The target is the putative double-stranded DNA mimic protein HD_0986.

Target sequence: MHKLTPDEAIDIAYDIFLEMAGEHLEPADILLFNLQFEERGAVEMVETSDRWEEEIGTLIDPTAFAEVWVGLVNDKDEMDDVFARFLISHQAENREYHVIWKE

Starting antibody Fv, with heavy (HC) and light (LC) chains each numbered sequentially: VH: QVQLQQSGADLVRPGASVKLSCTASGFSISIYFMHWVKQRPEQGLEWIGRIFSSLGLIKYAPKFQDKATLTADTSSNTAYLQLSSLTSEDTAVYYCGRGSRFSSWGQGTTLTVSS VL: DIVMTQSQKLMSTSVGDRVSITCKASQIVNSLVAWYQQKPGQSPKPLIYLASTRHTGVPDRFTGSGSGTDFTLTINNVQSDDLADYFCLQQLAHPLTFGAGTKLELK

A model of the two together, with the target as the first chain:
């Protein structure tokens, strides 16, 4: 099974964000400077797994997915204003993805 | 290694149709939007459209909506651009690109439409 | 359609110089601007996306800046290998639209 590299995961998230952000975000939110896409490692994914399990309704295996955040980074290069979180299956056939948009 | 290999140069007559191919290696086209771009010296780069084959999501620039047809064959990992009713205005280099970041580009296919 | 205007069609420079290539959108495009490099007979190569984020493997001397409508690609310490055409692209709205390009050549 081919695992997505960080760059591949960002490519996928980038495409979905460009297609769908206008349906889910306020125009003022998407007019902001310094948007970044950040792939999350296994340690960070453990920290968010409860949110994904709540959103999807099933247990999530963090090794089966790549997670990408889209948002703004602060002066310490930490992403503290997140517009979307993507969970993207490493499995290529029937590419499964899930998105949590900023509320 | 990520690579997009496009079909070779083609010389065709006006009024014909042509189908250009873009074969990916190192990744699956089913997980990316695949884009097509036309380049002419005086007109620059023009976006034709993009396809996400897994979900059947296809979008065309209005200028190309009646000219171009985008398809993909995931079993051969190949995206296609079909151009119909060819005229001299269709003479150009055509590129395929991976994703909206155009993180990878094919080498280009030169199409010449000549009587 | 959103028009991306690169007002400088040709720029002459010397190795070691700092060059700024500009791109202006006809309407606000946020930070959804990318930059590409194209050498004669080659396909474009990605440099920058999201106005200021370098693609993997792009040297530090390439920097992108700007937001809204006004964008700049800056090349510090120009090398002979940097002599090429440079295009901006807006990604906010379909159809995606490219600037007409800026050719960078040696004095």
């Amino acid at each position: 099974m081919h695992k997505l590299t960080p760059d591949e995961a960002i490519d996928i998230a980038y495409d979905i964000f460009l297609e769908m952000a206008g349906e889910h975000l306020e125009p003022a939110d998407i007019l902001l400077f310094n948007l970044q896409f950040e792939e999350r490692g296994a340690v960070e994914m453990v920290e968010t797994s409860d949110r994904w399990e709540e959103e999807i309704g099933t247990l999530i295996d963090p090794t089966a997915f790549a997670e990408v955040w889209v948002g703004l980074v602060n002066d310490k290069d930490e992403m503290d204003d997140v517009f979307a979180r993507f969970l993207i299956s490493h499995q290529a056939e029937n590419r499964e993805y899930h998105v949590i948009w900023k509320e | 290694q990520v690579q997009l290999q496009q079909s070779g140069a083609d010389l065709v007559r006006p009024g014909a149709s042509v189908k250009l191919s873009c074969t990916a290696s190192g990744f699956s086209i089913s997980i990316y939007f695949m884009h097509w771009v036309k380049q002419r010296p005086e007109q620059g780069l023009e976006w034709i459209g993009r396809i996400f084959s897994s979900l059947g999501l296809i979008k065309y620039a209005p200028k190309f909506q009646d000219k171009a047809t985008l398809t993909a064959d995931t079993s051969s990992n190949t995206a296609y651009l079909q151009l119909s009713s060819l005229t001299s205005e269709d003479t150009a280099v055509y590129y395929c690109g991976r994703g909206s970041r155009f993180s990878s580009w094919g080498q280009g296919t030169t199409l010449t439409v000549s009587s | 359609d959103i028009v991306m205007t690169q007002s400088q069609k040709l720029m002459s420079t010397s190795v070691g110089d700092r060059v700024s290539i500009t791109c202006k959108a006809s309407q606000i495009v946020n930070s959804l601007v990318a930059w590409y490099q194209q050498k004669p007979g080659q396909s474009p190569k990605p440099l920058i996306y999201l106005a200021s984020t370098r693609h993997t493997g792009v040297p530090d001397r390439f920097t992108g800046s700007g937001s809204g409508t006004d964008f700049t690609l800056t090349i510090n310490n120009v090398q002979s290998d940097d002599l090429a055409d440079y295009f901006c692209l807006q990604q906010l709205a379909h159809p995606l639209t490219f600037g007409a390009g800026t050719k960078l050549e040696l004095k």

All structures and binding changes here come from a prediction model's assessment of each variant, not from measurement.

## Variant 1

HC Arg101, in CDR-H3, forms salt bridges with target Asp7 and Asp11 and packs against Ile10 and Tyr14. What does HC p.Arg101Lys do?

Result: Predicted binding is essentially unchanged, and the starting design remains the current lead. Lysine keeps only the Asp11 and Tyr14 contacts, suggesting that positive charge matters most.

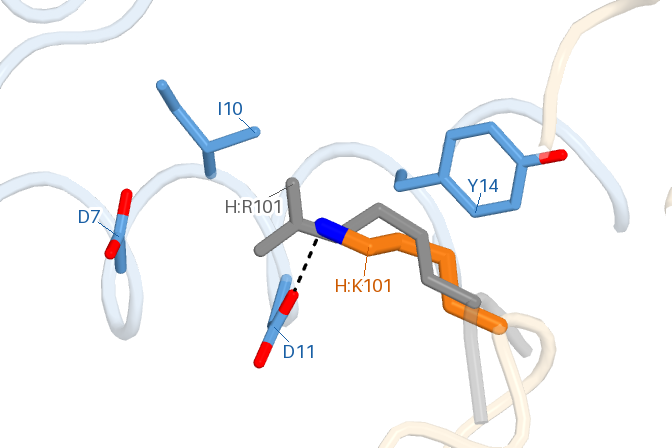
HC p.Arg101Lys (old side chain gray, new orange) with target Asp7, Ile10, Asp11 and Tyr14 (blue). Each close-up shows one of several predicted models, with close polar atoms joined by dashes; the text counts only contacts that most of the models share.

## Variant 2

What if that same salt-bridging arginine becomes aromatic, through HC p.Arg101Tyr?

Result: Computed binding goes down, and the change is dropped. No reliable pose emerges, probably because neutral tyrosine cannot form salt bridges with the target's aspartates.

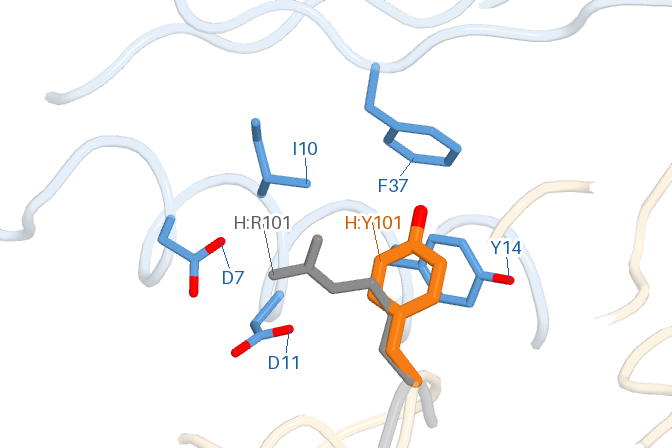
HC p.Arg101Tyr overlaid on the lead's pose, with target Asp7, Asp11 and Tyr14.

## Variant 3

HC Ser103 hydrogen-bonds to target Asp11. How does HC p.Ser103Thr fare?

Result: It ranks about level, so serine stays. Threonine preserves the bond and adds packing on Asp11, apparently to little effect.

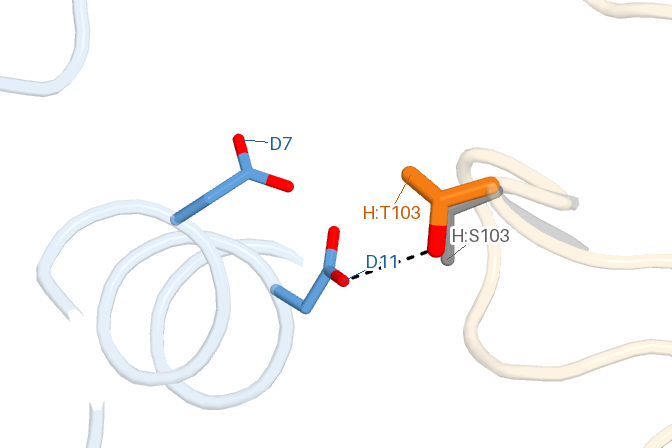
HC p.Ser103Thr with target Asp7 and Asp11.

## Variant 4

HC Gly99 only grazes target Asp15. What follows from HC p.Gly99Ile?

Result: Predicted binding is weaker, so glycine stays. The model finds no convincing pose, leaving the cause unclear, though isoleucine's branching near the backbone may strain CDR-H3.

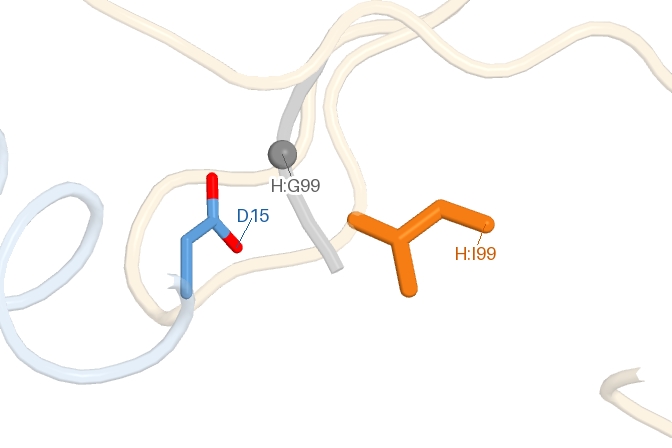
HC p.Gly99Ile overlaid on the lead's pose, with target Asp15.

## Variant 5

HC Leu55, in CDR-H2, has no consistent target contact. Does HC p.Leu55Asn matter?

Result: The modelled interface improves, making this the current lead. Asparagine makes no lasting contact either, though LC Ser31 gains a hydrogen bond to the target's Leu32 backbone. Any effect is presumably indirect.

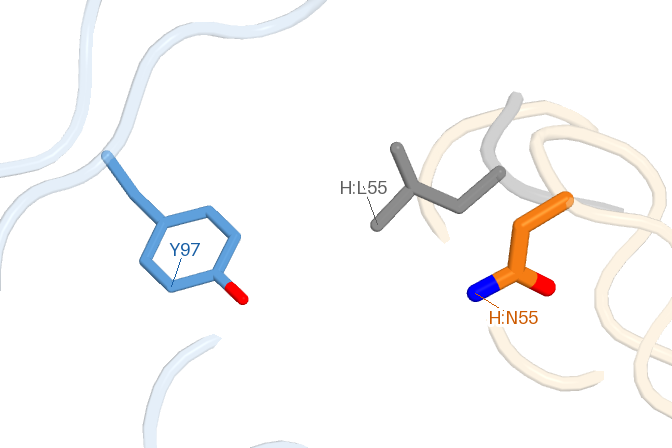
HC p.Leu55Asn with target Tyr97.

## Variant 6

HC Ile31 rests on target Arg95, HC Tyr32 on Asp11 and Ile12, and LC Asn30 on Leu31. What comes of HC p.Ile31Val + HC p.Tyr32Phe + LC p.Asn30Ser?

Result: Computed binding goes up, and all three carry forward. Val31 keeps its contact, Phe32 also reaches target Glu8, and Ser30 hydrogen-bonds to the target backbone at Ile30 and Leu32. HC Arg98 gains a salt bridge to Asp7. Any of these could contribute.

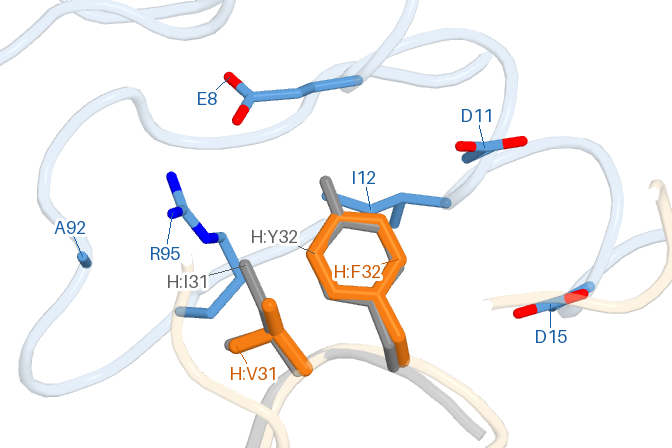
HC p.Ile31Val + HC p.Tyr32Phe with target Glu8, Asp11, Ile12 and Arg95.

## Variant 7

LC Ser31, in CDR-L1, hydrogen-bonds to the target's Leu32 backbone. What about LC p.Ser31Asp?

Result: Predicted binding holds steady, and serine is retained. Aspartate packs on target Phe33 and bonds to the Asn34 and Leu35 backbone instead, seemingly an even trade.

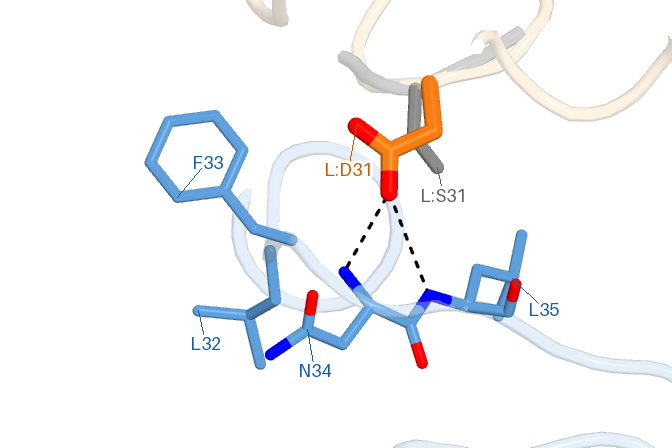
LC p.Ser31Asp with target Leu32, Phe33, Asn34 and Leu35.

## Variant 8

HC Gly99 skims target Asp15, HC Arg101 pairs with Asp7 and Asp11, and LC framework residue Tyr49 lies against Tyr14. How does HC p.Gly99Ser + HC p.Arg101Lys + LC p.Tyr49Arg rank?

Result: Far lower, with no dependable pose, so the set is discarded. Lysine alone was tolerated earlier, which points toward the other changes or their combination.

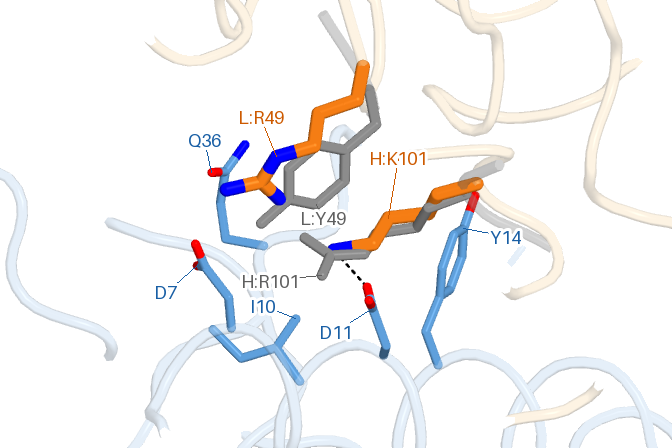
HC p.Arg101Lys + LC p.Tyr49Arg with target Asp7, Asp11, Tyr14 and Gln36.

## Variant 9

HC Arg101 still bridges target Asp7 and Asp11. What does HC p.Arg101Tyr do in the current lead?

Result: Predicted binding is much weaker, and arginine stays. Again no pose is trustworthy, reinforcing the inference that this acidic patch needs a positive partner.

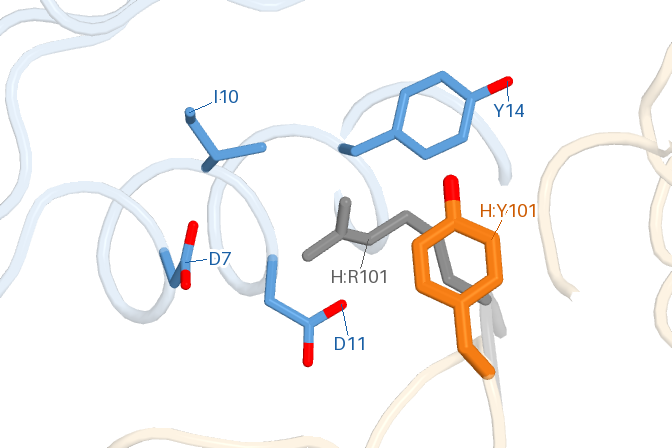
HC p.Arg101Tyr with target Asp7, Ile10, Asp11 and Tyr14.

## Variant 10

HC Phe32 packs on target Glu8, Asp11 and Ile12. In CDR-H3, Gly99 brushes Asp15, Phe102 has no regular contact, and Ser103 bonds to Asp11. What happens with HC p.Phe32Tyr + HC p.Gly99Leu + HC p.Phe102Arg + HC p.Ser103Ala?

Result: The combination is predicted to strengthen binding and becomes the current lead. The pose shifts, with Tyr32 hydrogen-bonding to Asp11 and Arg102 forming a salt bridge to it. Leu99 has only glancing contacts, Ala103 has none that persist, and HC Arg98 loses its salt bridges. Arg102 plausibly suits the acidic helix, but its contribution is not isolated.

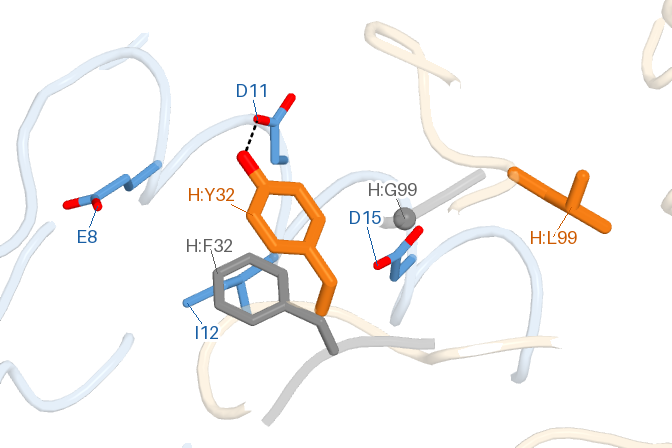
HC p.Phe32Tyr + HC p.Gly99Leu with target Glu8, Asp11, Ile12 and Asp15.

## Variant 11

HC Tyr32 bonds to target Asp11, HC Phe33 packs on Asp15 and Glu19, HC Ser100 skims Asp11, Tyr14 and Asp15, and LC Ser31 bonds to the Leu32 backbone. What is the effect of HC p.Tyr32Ile + HC p.Phe33Leu + HC p.Ser100Pro + LC p.Ser31Trp?

Result: The modelled interface deteriorates sharply, and nothing is kept. Without a credible pose, lost aromatic packing, a proline-constrained loop and tryptophan's bulk all remain possible causes.

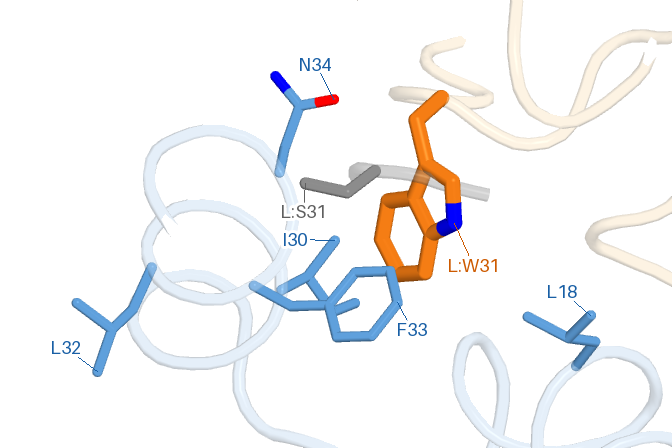
LC p.Ser31Trp with target Leu32, Phe33 and Asn34.

## Variant 12

HC Leu57 hardly reaches target Tyr97, while LC His94, in CDR-L3, hydrogen-bonds to Glu19. How does HC p.Leu57Ala + LC p.His94Arg perform?

Result: Predicted binding is stronger, and both changes join the lead. Arg94 forms a salt bridge with Glu19, on which HC Lys59 now also packs, while Ala57 stays clear of the target. Charge pairing is a likely reason, though neither change is tested alone.

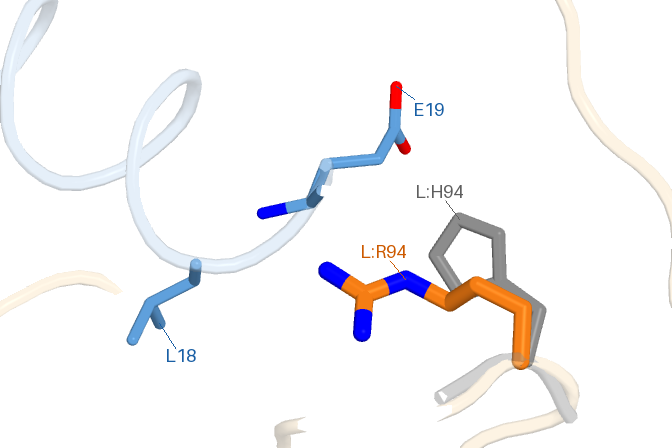
LC p.His94Arg with target Leu18 and Glu19.

## Variant 13

HC Arg50 forms a salt bridge with target Glu19, HC Ser100 sits loosely by Asp11 and Asp15, and LC Ser31 bonds to the Leu32 backbone. Where does HC p.Arg50Phe + HC p.Ser100Asp + LC p.Ser31Thr land?

Result: Computed binding goes down steeply, leaving the lead unchanged. Thr31 keeps its bond, but Phe50 merely packs on Glu19, and Asp100 brings negative charge close to both target aspartates. Repulsion and the lost salt bridge probably both hurt.

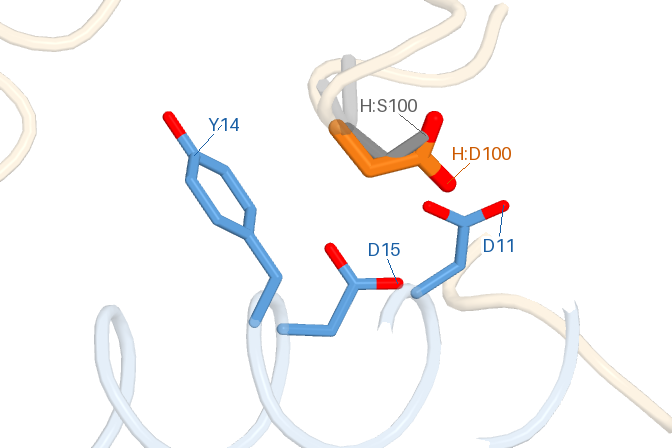
HC p.Ser100Asp with target Asp11, Tyr14 and Asp15.

## Variant 14

HC Leu99 grazes target Tyr14, LC Ile28 brushes Pro27 and Leu31, and LC Leu92 rests on Gly22. What does HC p.Leu99Arg + LC p.Ile28Phe + LC p.Leu92Tyr bring?

Result: It ranks much lower and is set aside. Yet Arg99 pairs with target Asp15, Phe28 packs on Glu26 and Pro27, and Tyr92 bonds to the Gly22 and Leu25 backbone. Elsewhere, HC Val31 leaves Glu8 and HC Ser54 rearranges its bonds to Arg95. These contacts do not readily explain the drop.

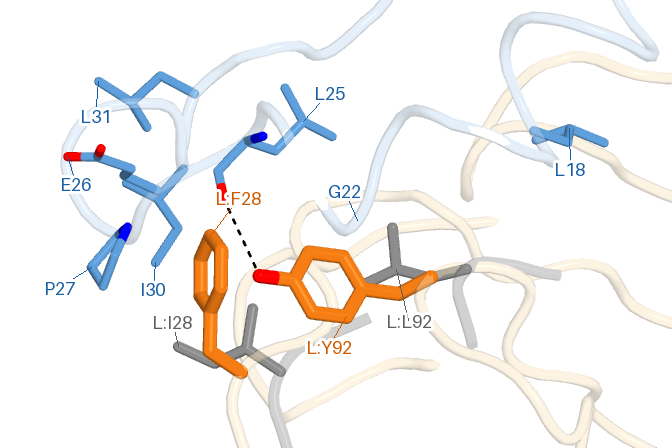
LC p.Ile28Phe + LC p.Leu92Tyr with target Gly22, Leu25, Glu26 and Pro27.

## Variant 15

LC Leu32, in CDR-L1, packs on target Leu18. What does LC p.Leu32Phe do?

Result: The modelled interface improves, and the change is kept. Phenylalanine contacts target Phe17, Leu18, Ala21 and Ile30, so its larger ring probably covers this hydrophobic patch more fully.

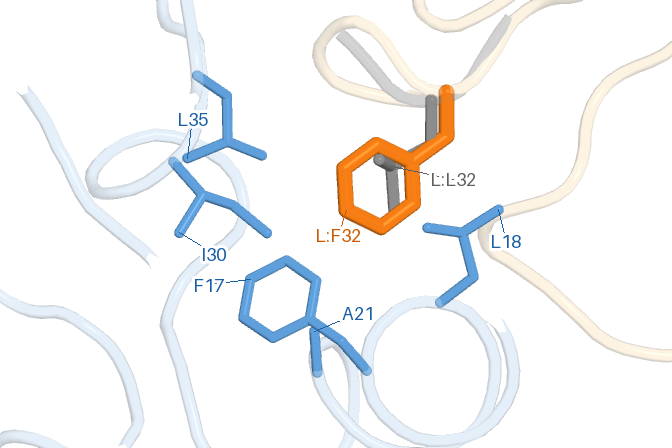
LC p.Leu32Phe with target Phe17, Leu18, Ala21 and Ile30.

## What the predictions favor

Variant 15 is the best design overall, with a confidently modelled interface and far stronger predicted binding than the start.

Final sequence: VH: QVQLQQSGADLVRPGASVKLSCTASGFSISVYFMHWVKQRPEQGLEWIGRIFSSNGAIKYAPKFQDKATLTADTSSNTAYLQLSSLTSEDTAVYYCGRLSRRASWGQGTTLTVSS VL: DIVMTQSQKLMSTSVGDRVSITCKASQIVSSFVAWYQQKPGQSPKPLIYLASTRHTGVPDRFTGSGSGTDFTLTINNVQSDDLADYFCLQQLARPLTFGAGTKLELK

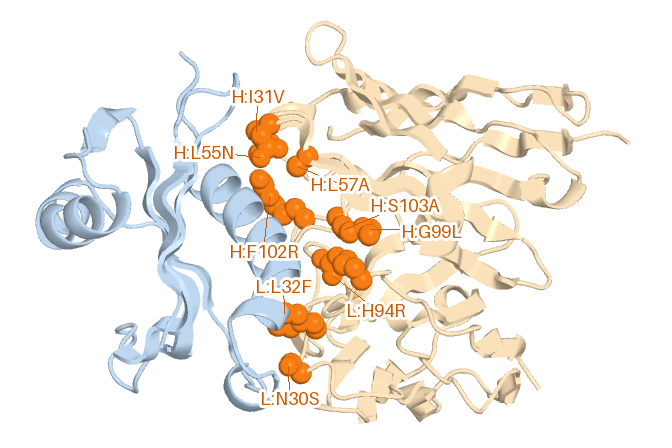
The final complex, with the target pale blue, the binder pale orange and side chains that differ from the start as orange spheres.

The predictions favor positive side chains facing the target's acidic helix: HC Arg101 and Arg102 at Asp7 and Asp11, and HC Arg50 and LC Arg94 at Glu19. Aromatics supply packing, with HC Tyr32 and Phe33 along that helix, LC Tyr49 on Tyr14, and LC Phe32 on the patch around Leu18. Small polar residues at LC 30 and 31 and HC 54 suit the target's exposed backbone.

Avoid tyrosine at HC 101 and isoleucine at HC 99. On the less certain evidence of combined changes, also avoid negative charge at HC 100, losing HC Arg50, and replacing the interface aromatics with nonaromatic residues.